# Mutations at the interface of a nanobody designed against YhbY

The starting design was a 125-residue nanobody (VHH) directed at YhbY, a bacterial RNA-binding protein involved in ribosome assembly. All structures and binding effects described here were predicted by computation rather than measured.

Target sequence: MITTKQRSQLKALANTLKPTVIIGKGDLTDNIINEIEVGLYNHEIVKVSALKSCESSARDMCDDVCRVLGCDPVIVVGNRFVVYKPTDKKDFEHLL

Starting nanobody sequence: QVQLVESGGGSVQAGGSLRLSCAASGNTIYILLLGWFRQGPGKEREGVASIRIASGSTYYTDSVKGRFTISQDNAKNTIYLQMNSLKPEDTAMYFCAGRTGLSSKWLDPENWQYWGRGTQVTVSS

The two are predicted to dock like this:
């Protein structure tokens, strides 16, 4: 679990990110969870945006994702959330 | 392999109460929702209540709102259904179910992957 200082560092980065995973009327499908997992492996941080057609809240989905993937919540604002997980990817320059 | 085992069914007079339990075991980390479904005589299986394991958010079908309460004990990997003010129309086989993905049709049995064998609830007038 990341520290308060680490979360603050990640929040600053998250504010500049564009969403790379979009969730629509399908809600949090297995494919969406896999997209987030791949994003965490490749970049350590993923911003997710839910369209109006998505019934689940960003908070609920962030909680689901963090439970399933073992990642940390960075921020949840409006229809978006950001998660973080250190990667095992070789030669990766870690964010923290 | 996920296993779901229901208990607590039985017979009760109208106005009475019952509490169902469902113990989940196996590789449950990928289950996003646990819930209760029921199938009455000559009827299709219908969703009754569900709970998001991570957040605790709950959903109920209209006919049971205010009478039934779903809850969870994550330390025991168990969900419960407290059924109060029971009516004869609540008579059904009650099934525990688990779901790995979500969709806007979260009360539709087709979207649920794991099922228990069911426990009978009979409400007499």
């Amino acid at each position: 679990m990341i520290t308060t200082k680490q979360r603050s560092q990640l929040k600053a980065l998250a504010n500049t990110l564009k969403p790379t995973v979009i969730i629509g009327k399908g809600d949090l499908t297995d494919n969406i969870i896999n997209e987030i997992e791949v994003g965490l492996y490749n970049h350590e941080i993923v911003k997710v945006s839910a369209l109006k057609s998505c019934e689940s809240s960003a908070r609920d989905m962030c909680d689901d994702v963090c439970r399933v993937l073992g990642c940390d919540p960075v921020i949840v604002v409006g229809n978006r959330f950001v998660v973080y997980k250190p990667t095992d990817k070789k030669d990766f320059e870690h964010l923290l | 392999q996920v296993q779901l085992v229901e208990s607590g069914g039985g017979s009760v007079q109208a106005g009475g109460s019952l509490r169902l339990s469902c113990a989940a075991s196996g590789n449950t980390i990928y289950i996003l929702l646990l819930g209760w479904f029921r199938q009455g005589p000559g009827k299709e299986r219908e969703g009754v209540a569900s709970i998001r394991i991570a957040s605790g958010s709950t959903y109920y079908t209209d006919s049971v709102k205010g009478r039934f309460t779903i809850s969870q004990d994550n330390a025991k990997n168990t969900i419960y259904l407290q059924m109060n003010s029971l009516k004869p129309e609540d008579t059904a086989m009650y099934f525990c179910a688990g779901r790995t993905g979500l969709s806007s049709k979260w009360l539709d049995p087709e979207n649920w992957q794991y099922w228990g064998r069911g426990t009978q609830v009979t409400v007499s007038s």

Residues are numbered sequentially along each chain, without an antibody numbering scheme. The nanobody's CDR1 and CDR2 lay against the target helix bearing Asp60, Asp63, Asp64, Arg67 and Val68. CDR3 reached the target loops containing Asp27, Leu28 and Glu55. Every mutation was made in the nanobody, and each variant was built on and compared with the template, meaning the best design up to that point.

## 1. R52S

Arg52 in CDR2 formed salt bridges with the target's Asp60 and Asp64 and a hydrogen bond to its Ser56. With serine in its place, the variant ranked lower and had no reliable pose. A short, neutral side chain presumably could not reach or compensate these acids.

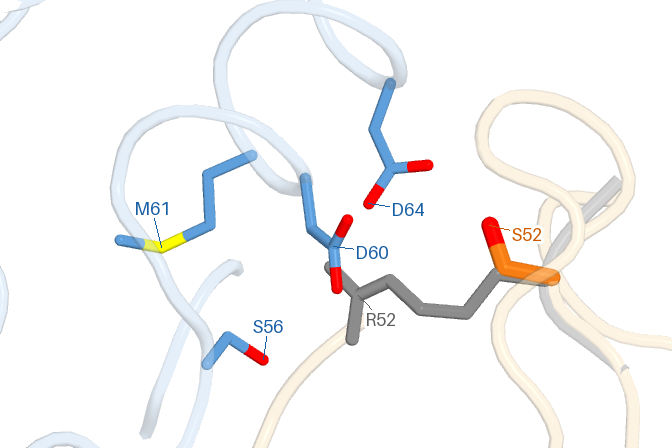
R52S laid onto the template's pose near target Ser56, Asp60, Met61 and Asp64, with the old side chain gray, the new one orange and target residues blue. In every panel, a dashed line is a polar contact in that particular model; the discussion ignores those that don't recur across predictions.

## 2. T100I

Thr100 in CDR3 only grazed the target's Asp30. Isoleucine was predicted to be damaging, and the complex became uncertain. So faint a contact explains little, although a hydrophobic group may suit an aspartate neighbour less well than a hydroxyl does.

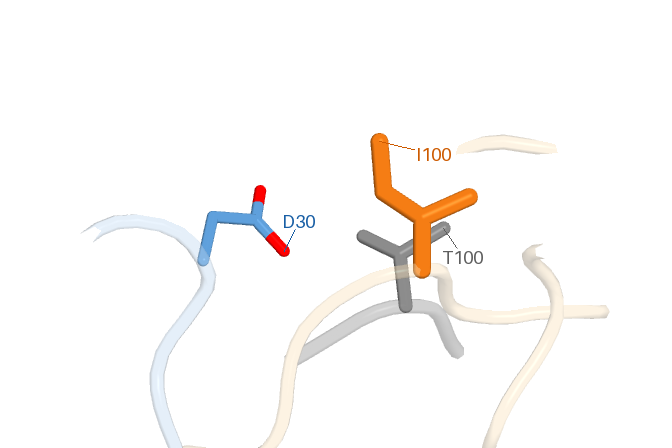
T100I beside target Asp30.

## 3. A54Y

Ala54 in CDR2 rested against the target's Asp63 and Arg67. The tyrosine variant was predicted to bind worse. It could not be placed with confidence, perhaps because a ring did not fit where a methyl group met the helix.

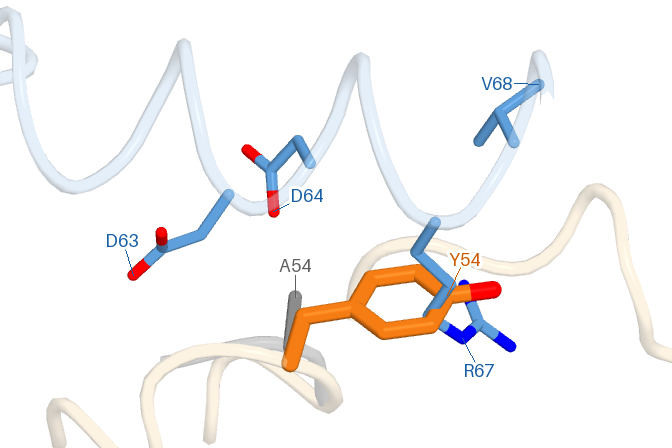
A54Y laid onto the template's pose near target Asp63, Asp64, Arg67 and Val68.

## 4. R52K

Lysine kept the positive charge with which Arg52 engaged the target's Asp60 and Asp64. The variant ranked lower, without a dependable pose. Charge alone was apparently insufficient: arginine's longer reach and broad guanidinium group may have been needed to engage the acids and Ser56 together.

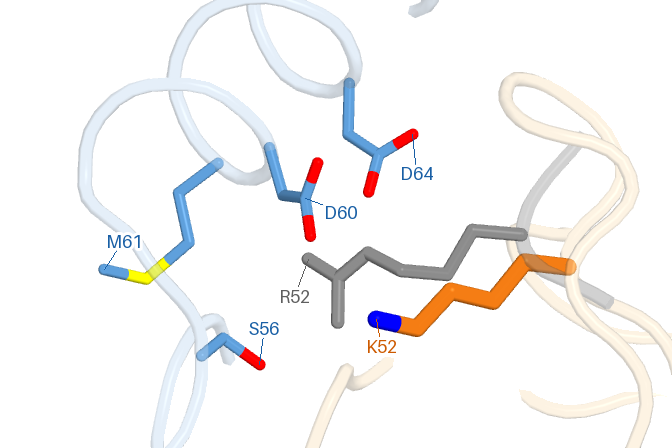
R52K with target Ser56, Asp60, Met61 and Asp64.

## 5. T28D + I53W + S103W

These mutations spanned the three CDRs. Thr28 made a backbone hydrogen bond to the target's Arg67, Ile53 leaned on that same arginine, and Ser103 brushed the target's Lys25 and Gly26. The combination was predicted to be damaging and left the pose unresolved. The tryptophans may have crowded the interface, but this variant could not single out a cause.

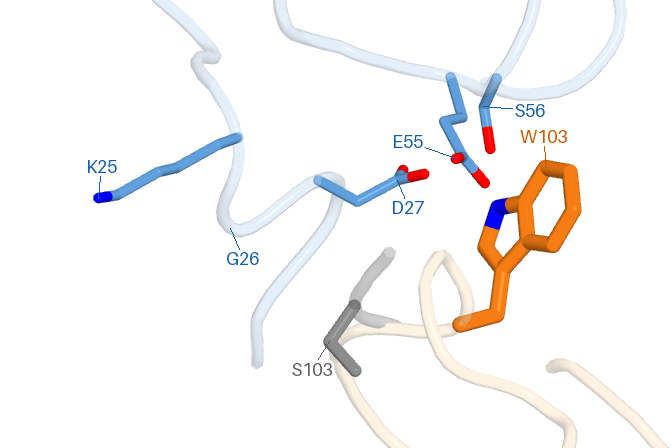
S103W laid onto the template's pose near target Lys25, Gly26, Asp27, Glu55 and Ser56.

## 6. S55G

Ser55 in CDR2 lay against the target's Asp60 and hydrogen-bonded to it. Glycine lowered the ranking, and no trustworthy complex emerged. Losing the hydroxyl, or making the loop more flexible, could have been responsible.

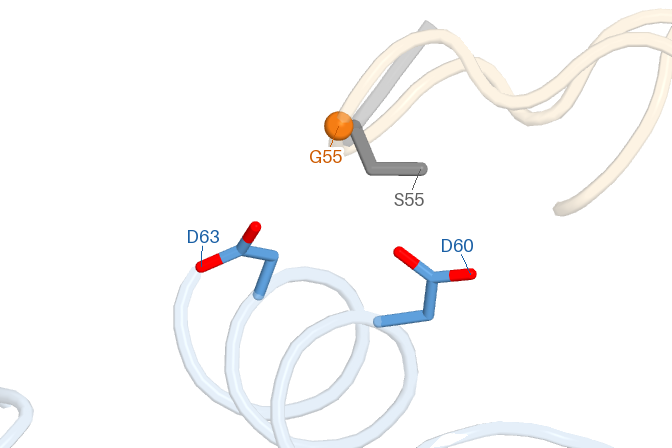
S55G with target Asp60 and Asp63.

## 7. R52W

Tryptophan replaced Arg52, the partner of the target's Ser56, Asp60 and Asp64. Binding was predicted to worsen, and the placement was unreliable. An indole offers bulk and a hydrogen-bond donor but no charge, so this result again suggested a specific need for arginine.

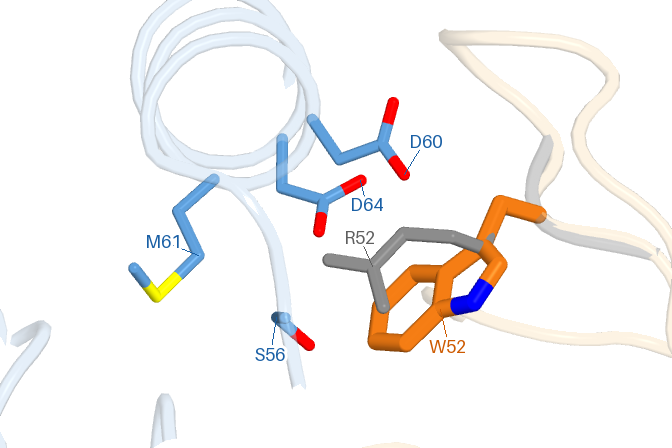
R52W laid onto the template's pose near target Ser56, Asp60, Met61 and Asp64.

## 8. I53E

Ile53 in CDR2 lay against the target's Arg67. Its glutamate replacement ranked lower and gave no settled pose. Although glutamate could in principle pair with arginine, it probably sacrificed nonpolar contact while bringing negative charge toward an acidic helix.

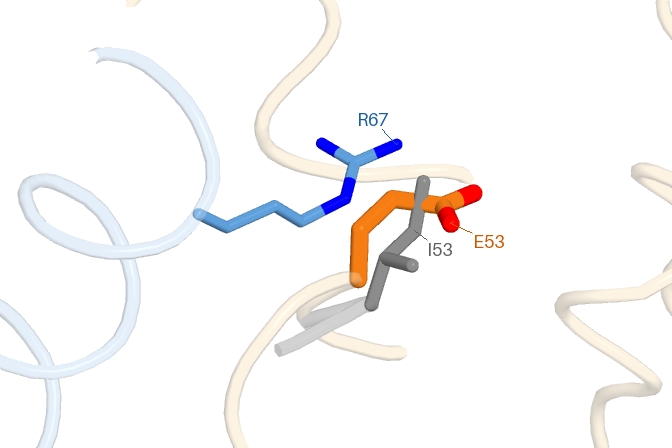
I53E beside target Arg67.

## 9. S103W

This variant changed only Ser103, which lightly touched the target's Lys25 and Gly26. Tryptophan was predicted to be damaging on its own, with the pose left in doubt. The ring may have been too bulky for this edge of the site. It could also have accounted for variant 5, leaving the effects of T28D and I53W unknown.

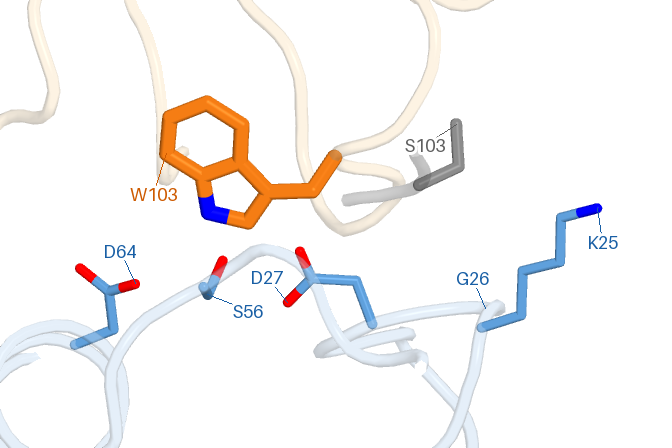
S103W with target Lys25, Gly26, Asp27, Ser56 and Asp64.

## 10. S57R

Ser57 in CDR2 hydrogen-bonded to the target's Asp60. The arginine variant ranked higher and became the template. Arg57 formed a salt bridge with Asp60, and this charge pairing probably underlay the gain.

Other contacts shifted too. The nanobody's Thr100 and the backbone of Gly101 gained hydrogen bonds to target Asp30, while Ser55 lost its contact with target Asp60 and Trp106 its hydrogen bond to target Glu55.

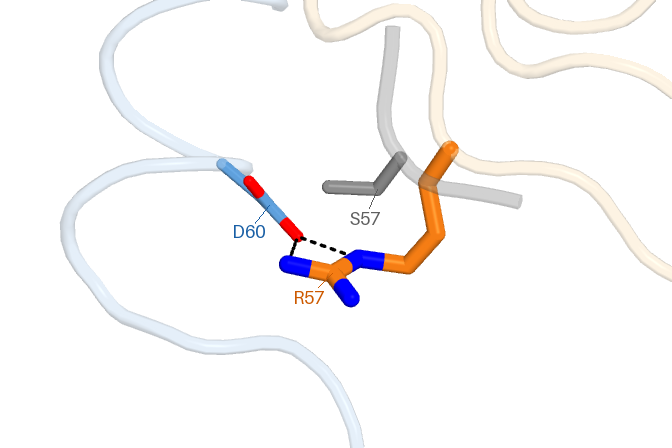
S57R beside target Asp60.

## 11. S103Q

In the new template, Ser103 just skimmed the target's Gly26. Glutamine was predicted to be tolerated, ranking about level, and the template was retained. Gln103 touched Gly26 just as lightly, suggesting that the position could accommodate a flexible polar side chain without benefiting from it.

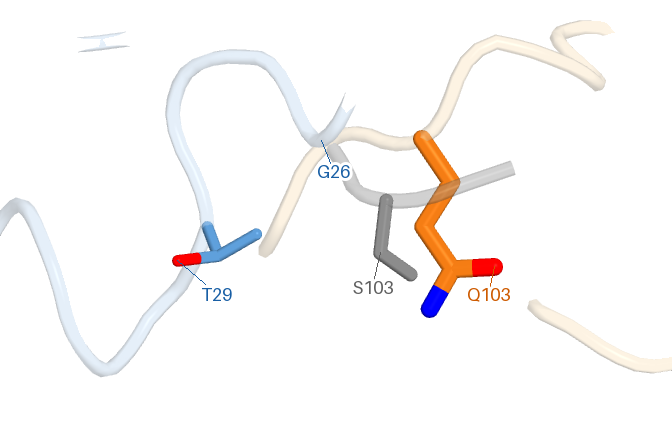
S103Q with target Gly26 and Thr29.

## 12. I31T

Ile31 in CDR1 made a backbone hydrogen bond to the target's Arg67. With threonine, the variant ranked far lower and lacked a credible pose. The contacts did not explain this, since threonine has the same backbone. The isoleucine side chain may instead have supported the shape of the loop.

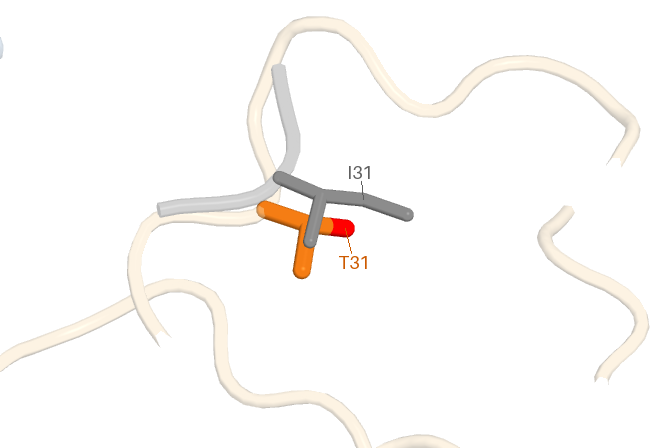
I31T, with no target residue close enough to be drawn.

## 13. A54K

Ala54 now nestled against the target's Asp63, Asp64 and Arg67. Lysine was predicted to be severely damaging, and the nanobody could no longer be positioned reliably. Any attraction to the aspartates was probably outweighed by lack of room, possibly compounded by repulsion from Arg67.

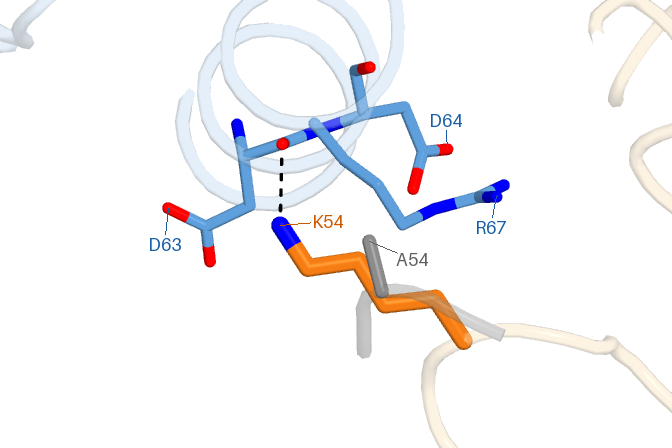
A54K with target Asp63, Asp64 and Arg67.

## 14. R52S

R52S was repeated with Arg57 present. In this template, Arg52 lay against the target's Asp60, formed a salt bridge with Asp64 and hydrogen-bonded to Ser56. The variant was predicted to bind far worse, with no convincing pose. Arg57 apparently could not stand in for Arg52, perhaps because it engaged only Asp60.

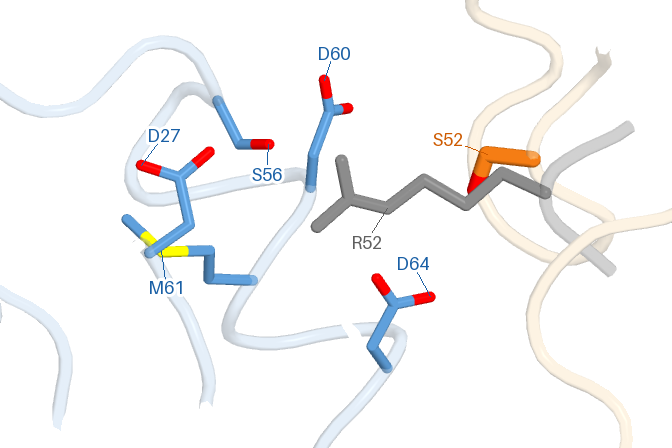
R52S with target Asp27, Ser56, Asp60, Met61 and Asp64.

## 15. A54R

Arginine was substituted for Ala54, which sat against the target's Asp63, Asp64 and Arg67. The ranking fell steeply and the complex was poorly defined. Tyrosine, lysine and arginine differ in chemistry but are all much larger than alanine, making size the simplest shared explanation.

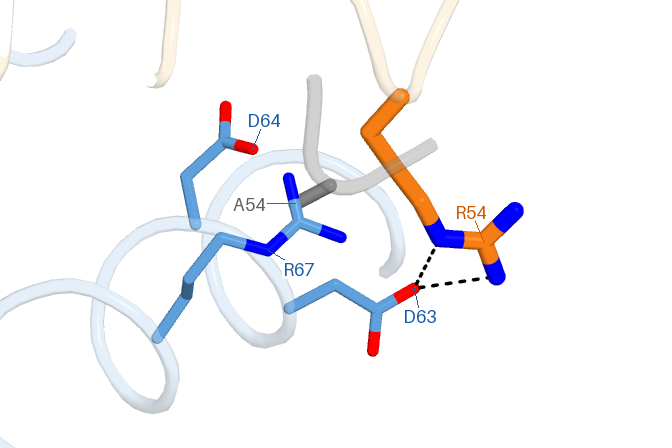
A54R with target Asp63, Asp64 and Arg67.

## 16. L32V + G101Y + L102F

Leu32 in CDR1 contacted the target's Asp64. In CDR3, the backbone of Gly101 hydrogen-bonded to target Asp30, while Leu102 lay over target Asp27 and Leu28 and shared a main-chain hydrogen bond with the latter. Together the mutations ranked far lower, yielding no dependable pose. Adjacent aromatic rings, one replacing a flexible glycine, may have distorted CDR3, although no mutation was tested alone.

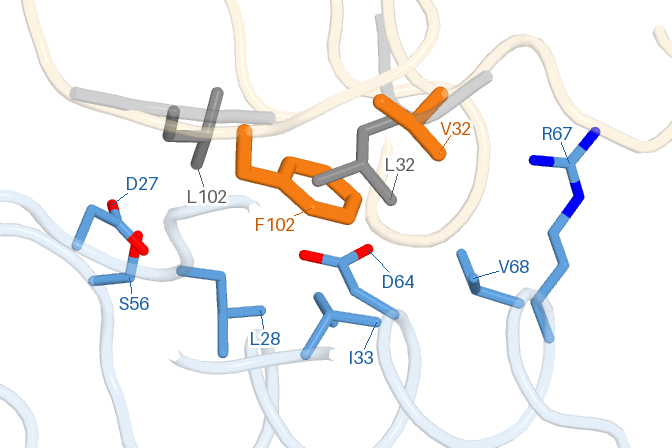
L102F and L32V with target Asp27, Leu28, Ile33, Ser56, Asp64, Arg67 and Val68.

## 17. Y30R

Tyr30 in CDR1 rested on the target's Val68. Arginine was predicted to be advantageous and was carried into the template. Arg30 kept the Val68 contact and added a salt bridge with target Glu37 and a hydrogen bond to target Asn34. The nanobody's Leu32 also came against target Ile33. Arginine probably suited the site because its aliphatic stem could cover the valine while its charged tip reached the neighbouring helix.

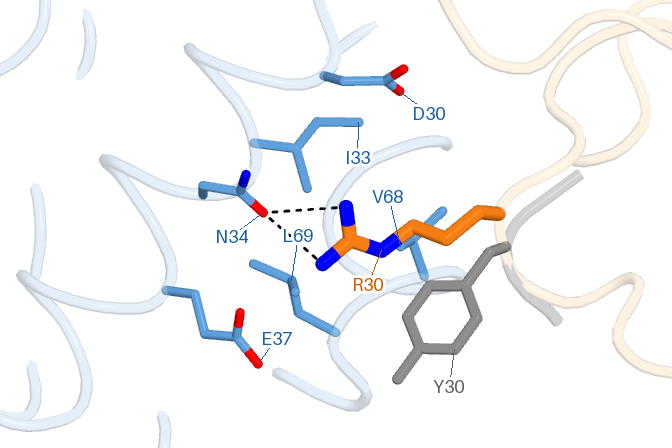
Y30R with target Asp30, Ile33, Asn34, Glu37, Val68 and Leu69.

## 18. L32V + L102I + W106R

Leu32 now touched the target's Leu28 and Ile33, and Leu102 retained its contacts with target Asp27 and Leu28. Trp106 in CDR3 had no persistent partner on the target. The variant was predicted to bind better, and all three mutations were kept.

Val32 lay against target Asp64, and Ile102 preserved the leucine's contacts, including the main-chain hydrogen bond. Arg106 formed salt bridges with target Asp27 and Glu55 and a hydrogen bond to Ser56. These new bonds offered a plausible explanation, but the mutations' separate contributions were not established. The presence of L32V here suggested that it was not the sole cause of the loss in variant 16.

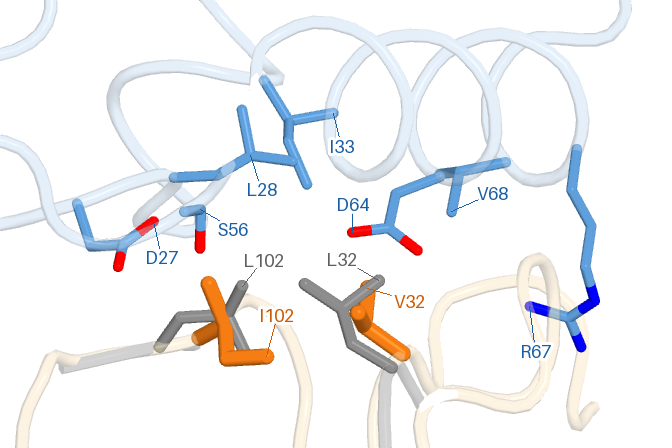
L102I and L32V with target Asp27, Leu28, Ile33, Ser56, Asp64, Arg67 and Val68.

## The final design and what YhbY asks of a binder

Variant 18 was the best design overall, carrying Y30R + L32V + S57R + L102I + W106R. It ranked far higher than the starting design, and its interface was predicted with confidence.

Final nanobody sequence: QVQLVESGGGSVQAGGSLRLSCAASGNTIRIVLLGWFRQGPGKEREGVASIRIASGRTYYTDSVKGRFTISQDNAKNTIYLQMNSLKPEDTAMYFCAGRTGISSKRLDPENWQYWGRGTQVTVSS

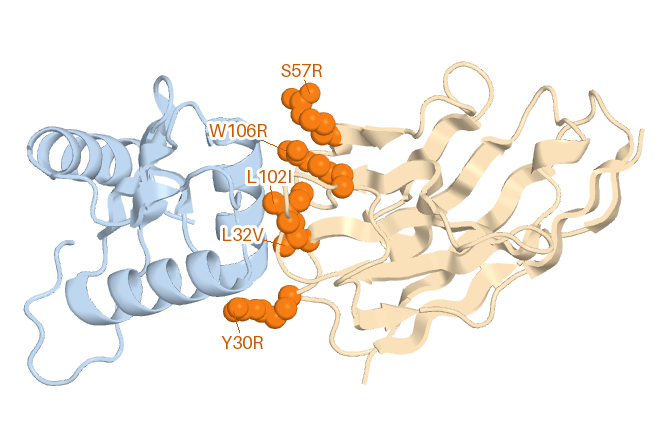
The final complex, with the target pale blue, the nanobody pale orange and the side chains that differ from the start shown as orange spheres.

The predictions favored arginines placed to reach the target's acidic groups. In the final model, the nanobody's Arg52 paired with target Asp64, Arg57 with Asp60, Arg30 with Asp30 and Glu37, and Arg106 with Asp27 and Glu55. At position 52, none of the replacements tried, even lysine, matched arginine.

Backbone bonds and compact side chains carried the rest of the modelled interface. The backbone of the nanobody's Thr28, Ile29 and Ile31 held target Arg67, with Ile53 and Ala54 resting against it. Ile102 paired its main chain with target Leu28, Val32 met target Asp64, and Thr100 met target Asp30. The predictions favored keeping isoleucine at nanobody positions 31 and 53, threonine at 100 and serine at 55, with either serine or glutamine at 103.

They disfavored an acid at nanobody position 53, tryptophan at 103 and, less certainly, aromatic rings at both 101 and 102. Large side chains at position 54 were disfavored even when basic, so positive charge appeared useful only where it had room to reach an acidic partner.